# Side-chain replacements in a minibinder against a Caloramator alkaline shock protein

The binder covers a largely nonpolar surface of the alkaline shock protein from Caloramator, formed by two helices and the neighbouring strands and loops. Every structure and effect described here is a prediction, and none rests on a binding measurement.

Target sequence: METEINVNEMGQVKIAPEVISLIASMAVSEVQGVSDLTAGFTGDMLEKVGVKSPGKGIKVQLGENEVLIDVYLIVEYGVVIPELAKEVQRKVKLSVETMTGINVTQVNVHIQGVNFQKEVKDDDKLKK

Starting binder, 64 residues with two helices: SDFDFEFDESELSPEDARLVYEVIALIRIRVREAGDDEAFIEILERDFRRFLRFMTRKFKKRNN

The two are predicted to dock like this:
């Protein structure tokens, strides 16, 4: 589903949801303490050879000139979740609105889990 | 005038390069709408460079 941004004197401009989700992914990647984006374990199975949803872990719901964005995160151990969530909301809204001109009405942050980076035990044990 | 930007397509998958071209087209419209607001145009150009860097890094991560 696409939304129409700003009709100008030369016609209509439409933005694919994938573009919005990529911009949001960029913004999230810049927030300290975010370990990963995840849409759930089956999100990547739709594209096993390549990535058709580069904005994994981002759900975009489009309106006429506005968007609601859901972000699904794995955070690093020890982060202050309320502060991290606020920064994610700020960065996503700012980046998307600046680059697209679309009004971001909500950024909902869903903490799916915590990455215990000190607990990387199973990687080494798979060598058997 | 128009937003001119070149990037090395070999740094991206064909699908990611197509998405970067879509963003270039979008930024060109945003720059045109900004008119002579030079400060905002610089923000748009900065944000595109952030996006391109993100896409290039993402491609390298996926291929490793």
């Amino acid at each position: 589903m696409e939304t129409e941004i700003n009709v100008n004197e030369m016609g209509q401009v439409k933005i694919a949801p994938e573009v919005i989700s990529l911009i949001a992914s960029m913004a999230v990647s810049e927030v300290q303490g975010v370990s990963d984006l995840t849409a759930g374990f089956t999100g990547d199975m739709l594209e096993k050879v390549g990535v058709k949803s580069p904005g994994k872990g981002i759900k975009v719901q489009l309106g006429e000139n506005e968007v609601l964005i859901d972000v699904y995160l794995i955070v690093e151990y020890g982060v202050v979740i309320p502060e991290l969530a606020k920064e994610v909301q700020r960065k996503v809204k700012l980046s998307v609105e600046t680059m697209t001109g679309i009004n971001v009405t909500q950024v909902n942050v869903h903490i799916q889990g915590v990455n215990f980076q000190k607990e990387v035990k199973d990687d080494d044990k798979l060598k058997k | 005038s128009d937003f001119d930007f070149e990037f090395d397509e070999s740094e991206l998958s064909p699908e990611d390069a197509r998405l970067v071209y879509e963003v270039i087209a979008l930024i060109r419209i945003r720059v045109r709408e900004a008119g002579d607001d030079e400060a905002f145009i610089e923000i748009l150009e900065r944000d595109f460079r952030r996006f391109l860097r993100f896409m290039t890094r993402k491609f390298k991560k996926r291929n490793n």

Each variant is made from the baseline, the best design so far, and compared with it. Replacements are always in the binder.

Variant 1. Phe51→Tyr adds a hydroxyl to a ring in the second helix that lies against target Leu22, Ile23, Met26 and Met99. Predicted affinity falls sharply. Tyrosine keeps those neighbours and hydrogen-bonds to the backbone of target Val19, while nearby packing shifts. The bond probably fails to repay the cost of burying a polar group in so oily a site.

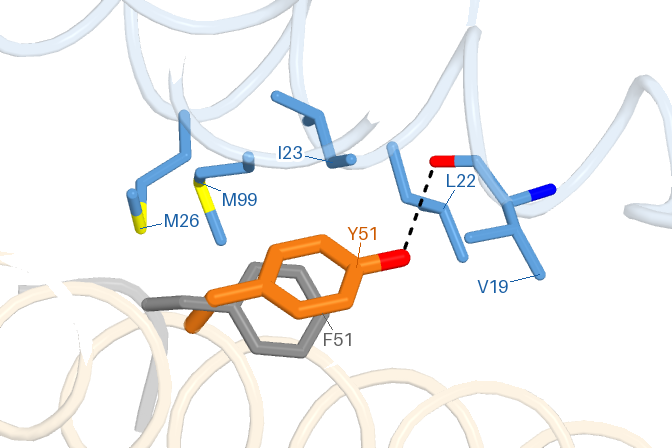
Phe51→Tyr beside target Val19, Leu22, Ile23, Met26 and Met99, with the old side chain gray, the new one orange and target residues blue. In every panel, a dashed line is a polar contact in that particular model; the text goes by what most predictions agree on, which may be fewer bonds.

Variant 2. Met55→Phe replaces a flexible side chain, one turn further along, that rests on target Leu22. The modelled interface deteriorates. Phenylalanine reaches the same leucine and nothing more, so the contacts do not explain the loss, although a rigid ring may fit less easily.

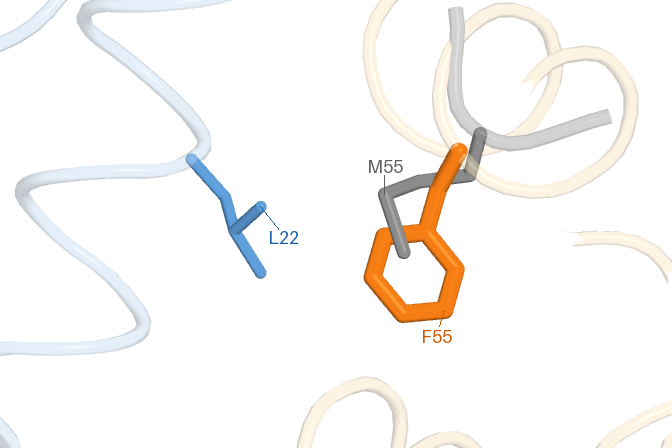
Met55→Phe beside target Leu22.

Variant 3. Leu26→Met, Arg32→Leu, Glu33→Asn and Phe51→Val are combined. Leu26 contacts target Ile15 and Thr100, Arg32 has no stable partner, Glu33 hydrogen-bonds to target Asn6, and Phe51 occupies its nonpolar site. The variant ranks far lower. The new methionine adds target Val19, but asparagine only grazes Asn6, and valine loses target Leu22 and Ile23. Underfilling the Phe51 site is a plausible cause, though it is not isolated.

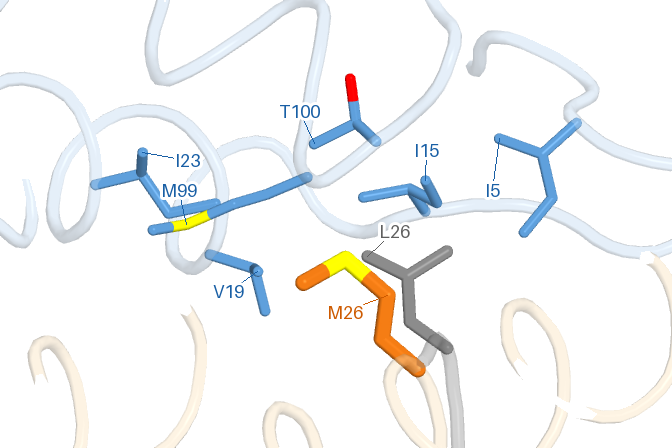
Leu26→Met among target Ile15, Val19, Met99 and Thr100.

Variant 4. The replacements are Glu15→Met, Leu26→Met, Arg30→His and Arg50→Ile. Glu15 grazes target Val51, and Leu26 meets target Ile15 and Thr100. Arg30 hydrogen-bonds to the backbone of target Glu97 and Thr98, while Arg50 forms a salt bridge with target Glu30 and a hydrogen bond with target Ser95. The set is predicted to impair binding severely. No reliable bound arrangement emerges, perhaps because both arginines' polar links are removed at once.

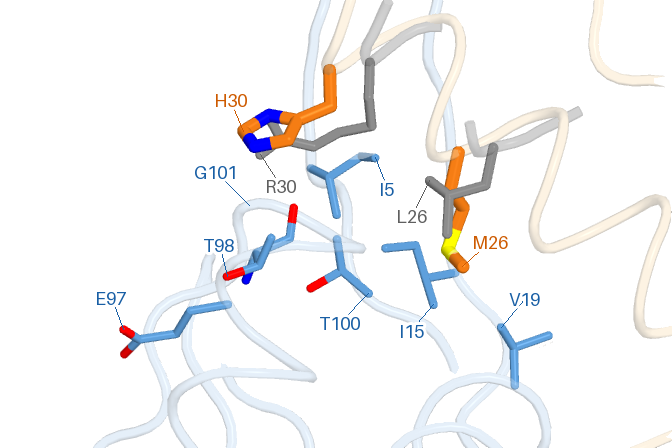
Leu26→Met and Arg30→His near target Ile15, Glu97, Thr98 and Thr100.

Variant 5. Leu19→Tyr enlarges a first-helix residue that sits against target Leu22 and Pro54. Predicted affinity rises, and this design becomes the baseline. Tyrosine keeps both partners and adds target Glu18, while binder Phe59 now reaches target Leu22. The broader ring probably covers more surface, in a place polar enough to accept its hydroxyl.

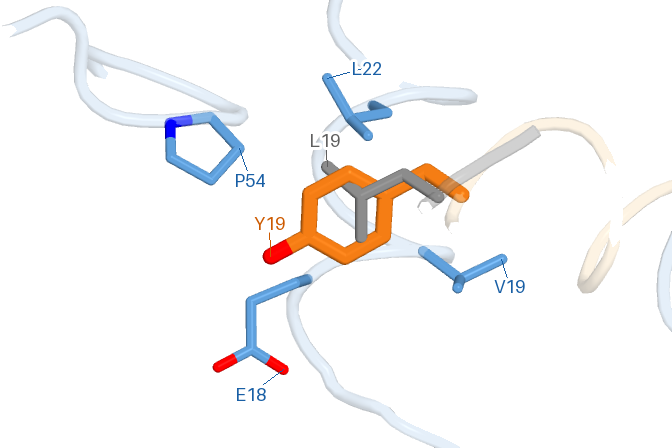
Leu19→Tyr beside target Glu18, Val19, Leu22 and Pro54.

Variant 6. Leu26→Ile moves the branch point of a side chain that, in this baseline, only brushes target Val19, Met99 and Thr100. The ranking is essentially unchanged, and the baseline stays. Isoleucine settles against target Ile15, apparently trading one modest nonpolar contact for another.

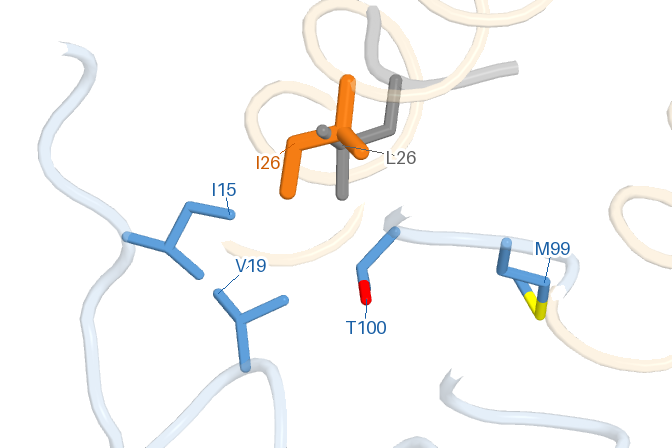
Leu26→Ile among target Ile15, Val19, Met99 and Thr100.

Variant 7. Ile29→Ala shortens a first-helix residue with no consistent target contact in the current baseline. Predicted affinity holds about level, and the replacement is not kept. Alanine makes no contact either, which suggests there is little to lose here in this design.

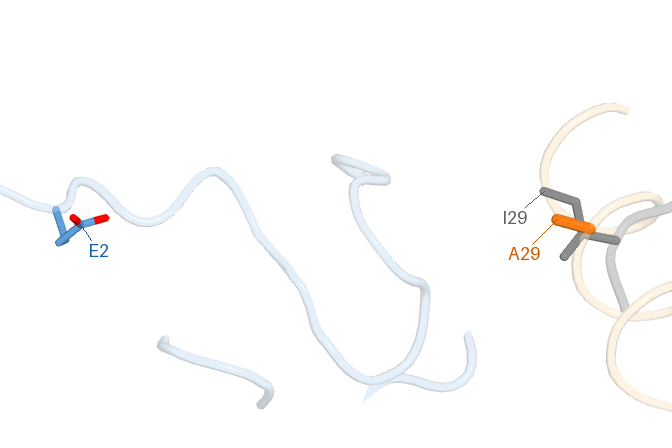
Ile29→Ala with target Glu2.

Variant 8. Asp2→Ser, Tyr19→Leu, Tyr21→Arg and Glu42→Arg are made together. Of the original residues, only Tyr19 steadily engages the target, at Glu18, Leu22 and Pro54. The variant ranks lower. The restored leucine touches only target Leu22, binder Phe59 loses that same partner, and the other new residues stay clear of the target. This agrees with variant 5, although the added positive charge could also contribute.

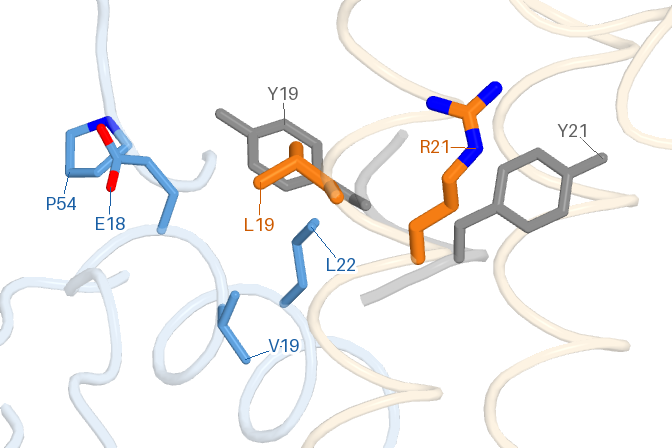
Tyr19→Leu and Tyr21→Arg near target Glu18, Val19, Leu22 and Pro54.

Variant 9. Leu26→Phe accompanies Arg50→Lys, Phe51→Leu and Phe59→His. Leu26 makes only light contacts, Arg50 links target Glu30 and Ser95, Phe51 spans its four nonpolar partners, and Phe59 leans on target Leu22. The modelled interface deteriorates markedly. The new phenylalanine meets target Ile15, and lysine preserves the salt bridge but drops the bond to Ser95. Leucine no longer reaches target Met99, and histidine leaves Leu22. These second-helix losses may add up.

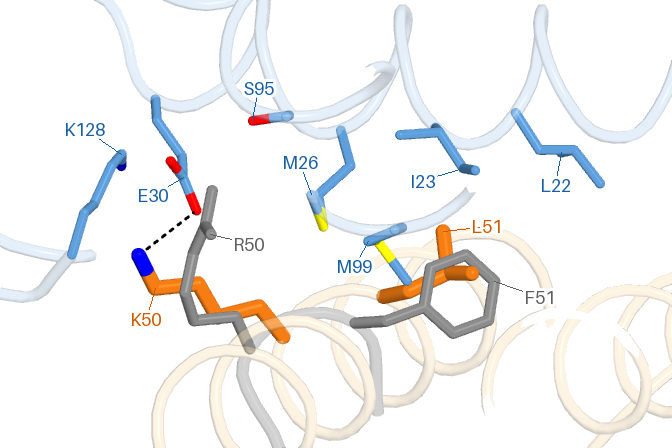
Phe51→Leu and Arg50→Lys near target Leu22, Ile23, Met26, Glu30, Ser95 and Met99.

Variant 10. This variant carries Val23→Met, Leu26→Met, Arg30→His and Asp47→Met. Val23 and Leu26 skim target Val19 and Met99, and Asp47 rests on Met99. Arg30 bonds to the backbone of target Thr98 and lies along Met99 to Gly101. Predicted affinity falls steeply. The binder shifts to a different placement, with histidine on target Val19 and the methionines on the stretch from target Val19 to Glu30, one also reaching Met99. Arg30 may normally hold the helices in register, and the new packing does not appear to compensate.

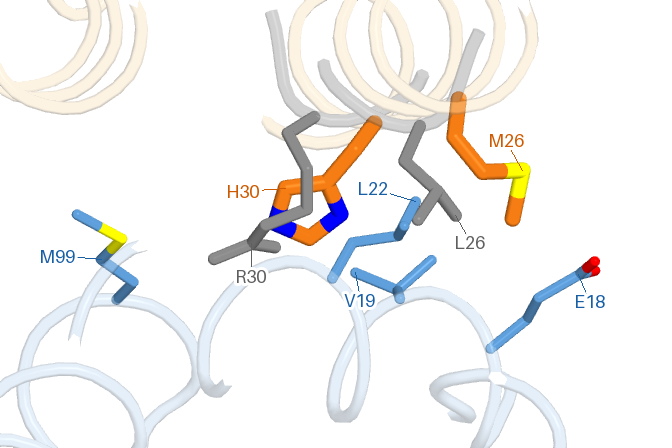
Arg30→His and Leu26→Met near target Glu18, Val19, Leu22 and Met99, with the old binder laid onto the new pose.

Variant 11. Ala25→Leu, Asp47→Glu, Phe48→Leu and Phe51→Lys are introduced. Ala25 has no regular partner, Asp47 and, more faintly, Phe48 touch target Met99, and Phe51 fills its usual site. The design ranks far below the baseline. The complex cannot be modelled with confidence. A charged lysine facing leucine, isoleucine and methionine is the likeliest cause, though the other replacements are not excluded.

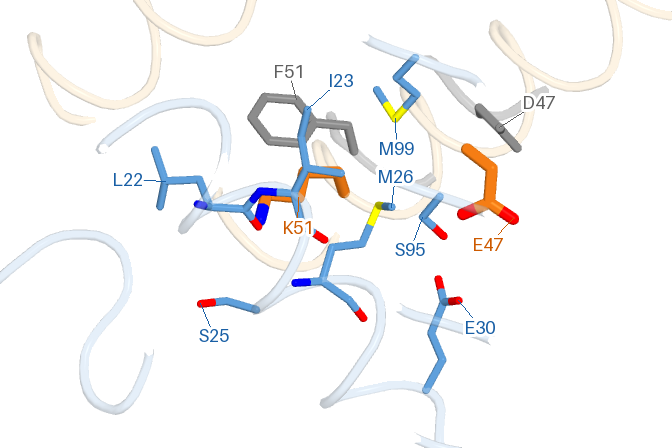
Phe51→Lys and Asp47→Glu near target Leu22, Ile23, Met26 and Met99, with the variant laid onto the earlier design's pose.

Variant 12. Glu11→Leu, Leu26→Ile, Glu33→Gln and Glu45→Met are combined. None of the three glutamates has a lasting target contact in this baseline, and Leu26 brushes target Val19, Met99 and Thr100. The modelled interface improves, and all four replacements enter the baseline. Isoleucine packs against target Ile15 and glutamine grazes target Val7. Binder Leu11 and Met45 make no steady contact, and Phe59 loses target Leu22. Since Leu26→Ile alone is neutral, the contacts explain little. Removing three negative charges may help against a target rich in glutamate.

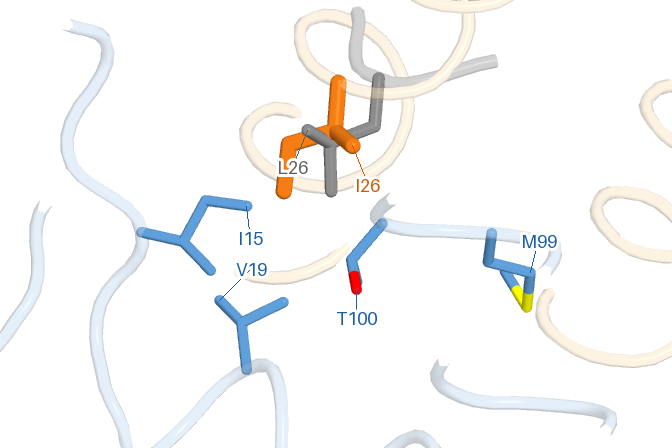
Leu26→Ile near target Ile15, Val19, Met99 and Thr100.

Variant 13. Val23→Ala, Ile26→Leu, Ile29→Gly and Gln33→Phe all fall in the first helix. Val23 skims target Val19 and Met99, Ile26 meets target Ile15, Ile29 now lies on target Met10 and Val13, and Gln33 grazes target Val7. Together they are predicted to impair binding. Leucine contacts target Ile15 and Thr100, but the other three new residues have no stable partner. Lost packing and glycine's tendency to destabilize helices are both possible reasons.

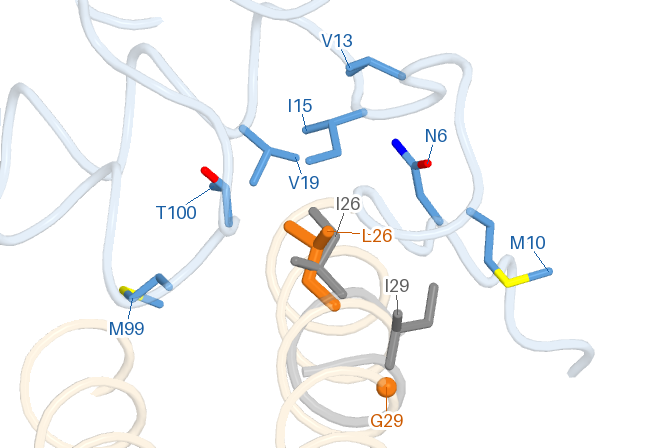
Ile26→Leu and Ile29→Gly near target Met10, Val13, Ile15 and Thr100.

Variant 14. Glu22→Ala trims a first-helix side chain that rests on target Val19. The modelled interface is about as good as before, and the baseline is retained. Alanine makes only a faint contact with the valine, so this packing seems to matter little, or its loss is offset by removing a charge.

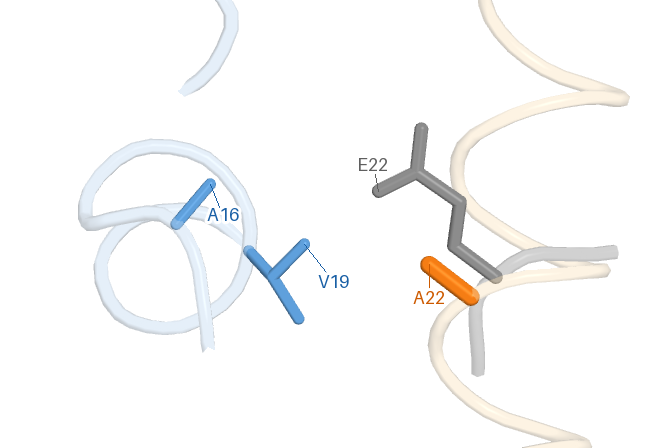
Glu22→Ala beside target Ala16 and Val19.

Variant 15. Tyr19→Phe, Val23→Ala, Arg30→Phe and Lys58→Leu are made together. Tyr19 covers target Glu18, Leu22 and Pro54, Val23 skims target Val19 and Met99, and Lys58 brushes target Leu22. Arg30 bonds to the backbone of target Glu97 and Thr98. A large fall in predicted affinity follows. No dependable placement is found. Phenylalanine cannot donate the arginine's hydrogen bonds, a likely but unisolated cause.

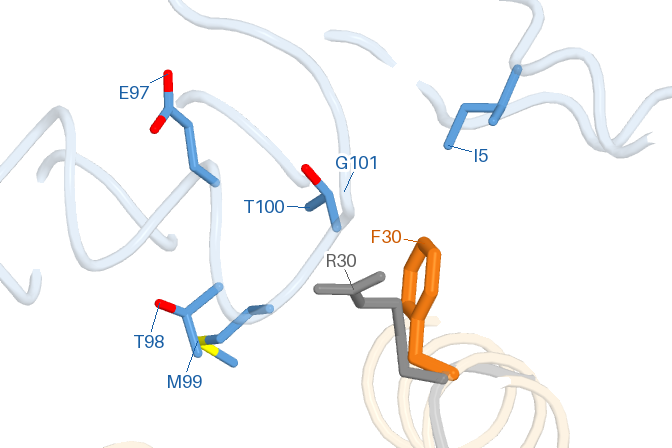
Arg30→Phe near target Glu97, Thr98, Met99, Thr100 and Gly101, with the variant laid onto the earlier design's pose.

Variant 16. Ile29→Leu reshapes the side chain lying on target Met10 and Val13. It ranks about level with the baseline and is not adopted. Leucine keeps only Val13, which, like variant 7, suggests a tolerant position.

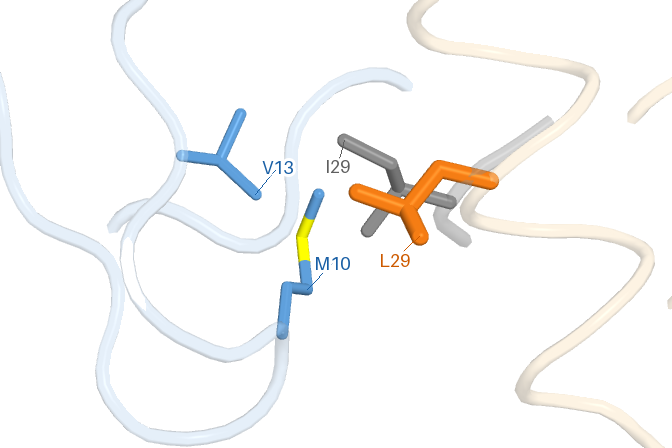
Ile29→Leu beside target Met10 and Val13.

The best design is variant 12, which ranks higher than the start and has a confidently predicted interface. It carries Glu11→Leu, Leu19→Tyr, Leu26→Ile, Glu33→Gln and Glu45→Met.

Final binder: SDFDFEFDESLLSPEDARYVYEVIAIIRIRVRQAGDDEAFIEILMRDFRRFLRFMTRKFKKRNN

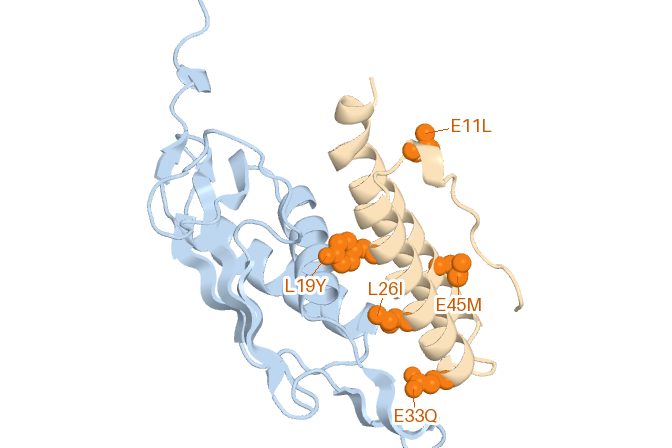
The final complex, with the target pale blue, the binder pale orange and side chains that differ from the start shown as orange spheres.

The predictions favor a binder that covers target Leu22, Ile23, Met26 and Met99 with a large, wholly nonpolar ring, here Phe51. Tyrosine at binder position 19 suits the neighbouring surface at target Glu18 and Pro54, and methionine is preferred to phenylalanine at binder position 55. Binder Phe54 extends the packing to target Ser25 and Ser29, and Ile27, Phe40 and Leu44 cover target Thr98 and Met99, although none of these four is varied.

Two binder arginines appear to supply the polar anchors. Arg30 bonds to the backbone at the end of a target helix, and Arg50 engages target Glu30 and Ser95. Every variant replacing either ranks far lower, though always with other replacements present. Binder positions 22, 26 and 29 tolerate the single aliphatic replacements tried, and fewer acidic residues outside the interface may help. The predictions argue against a hydroxyl at binder position 51 and, less directly, against a charge or a smaller side chain there, or giving up either arginine's hydrogen bonds.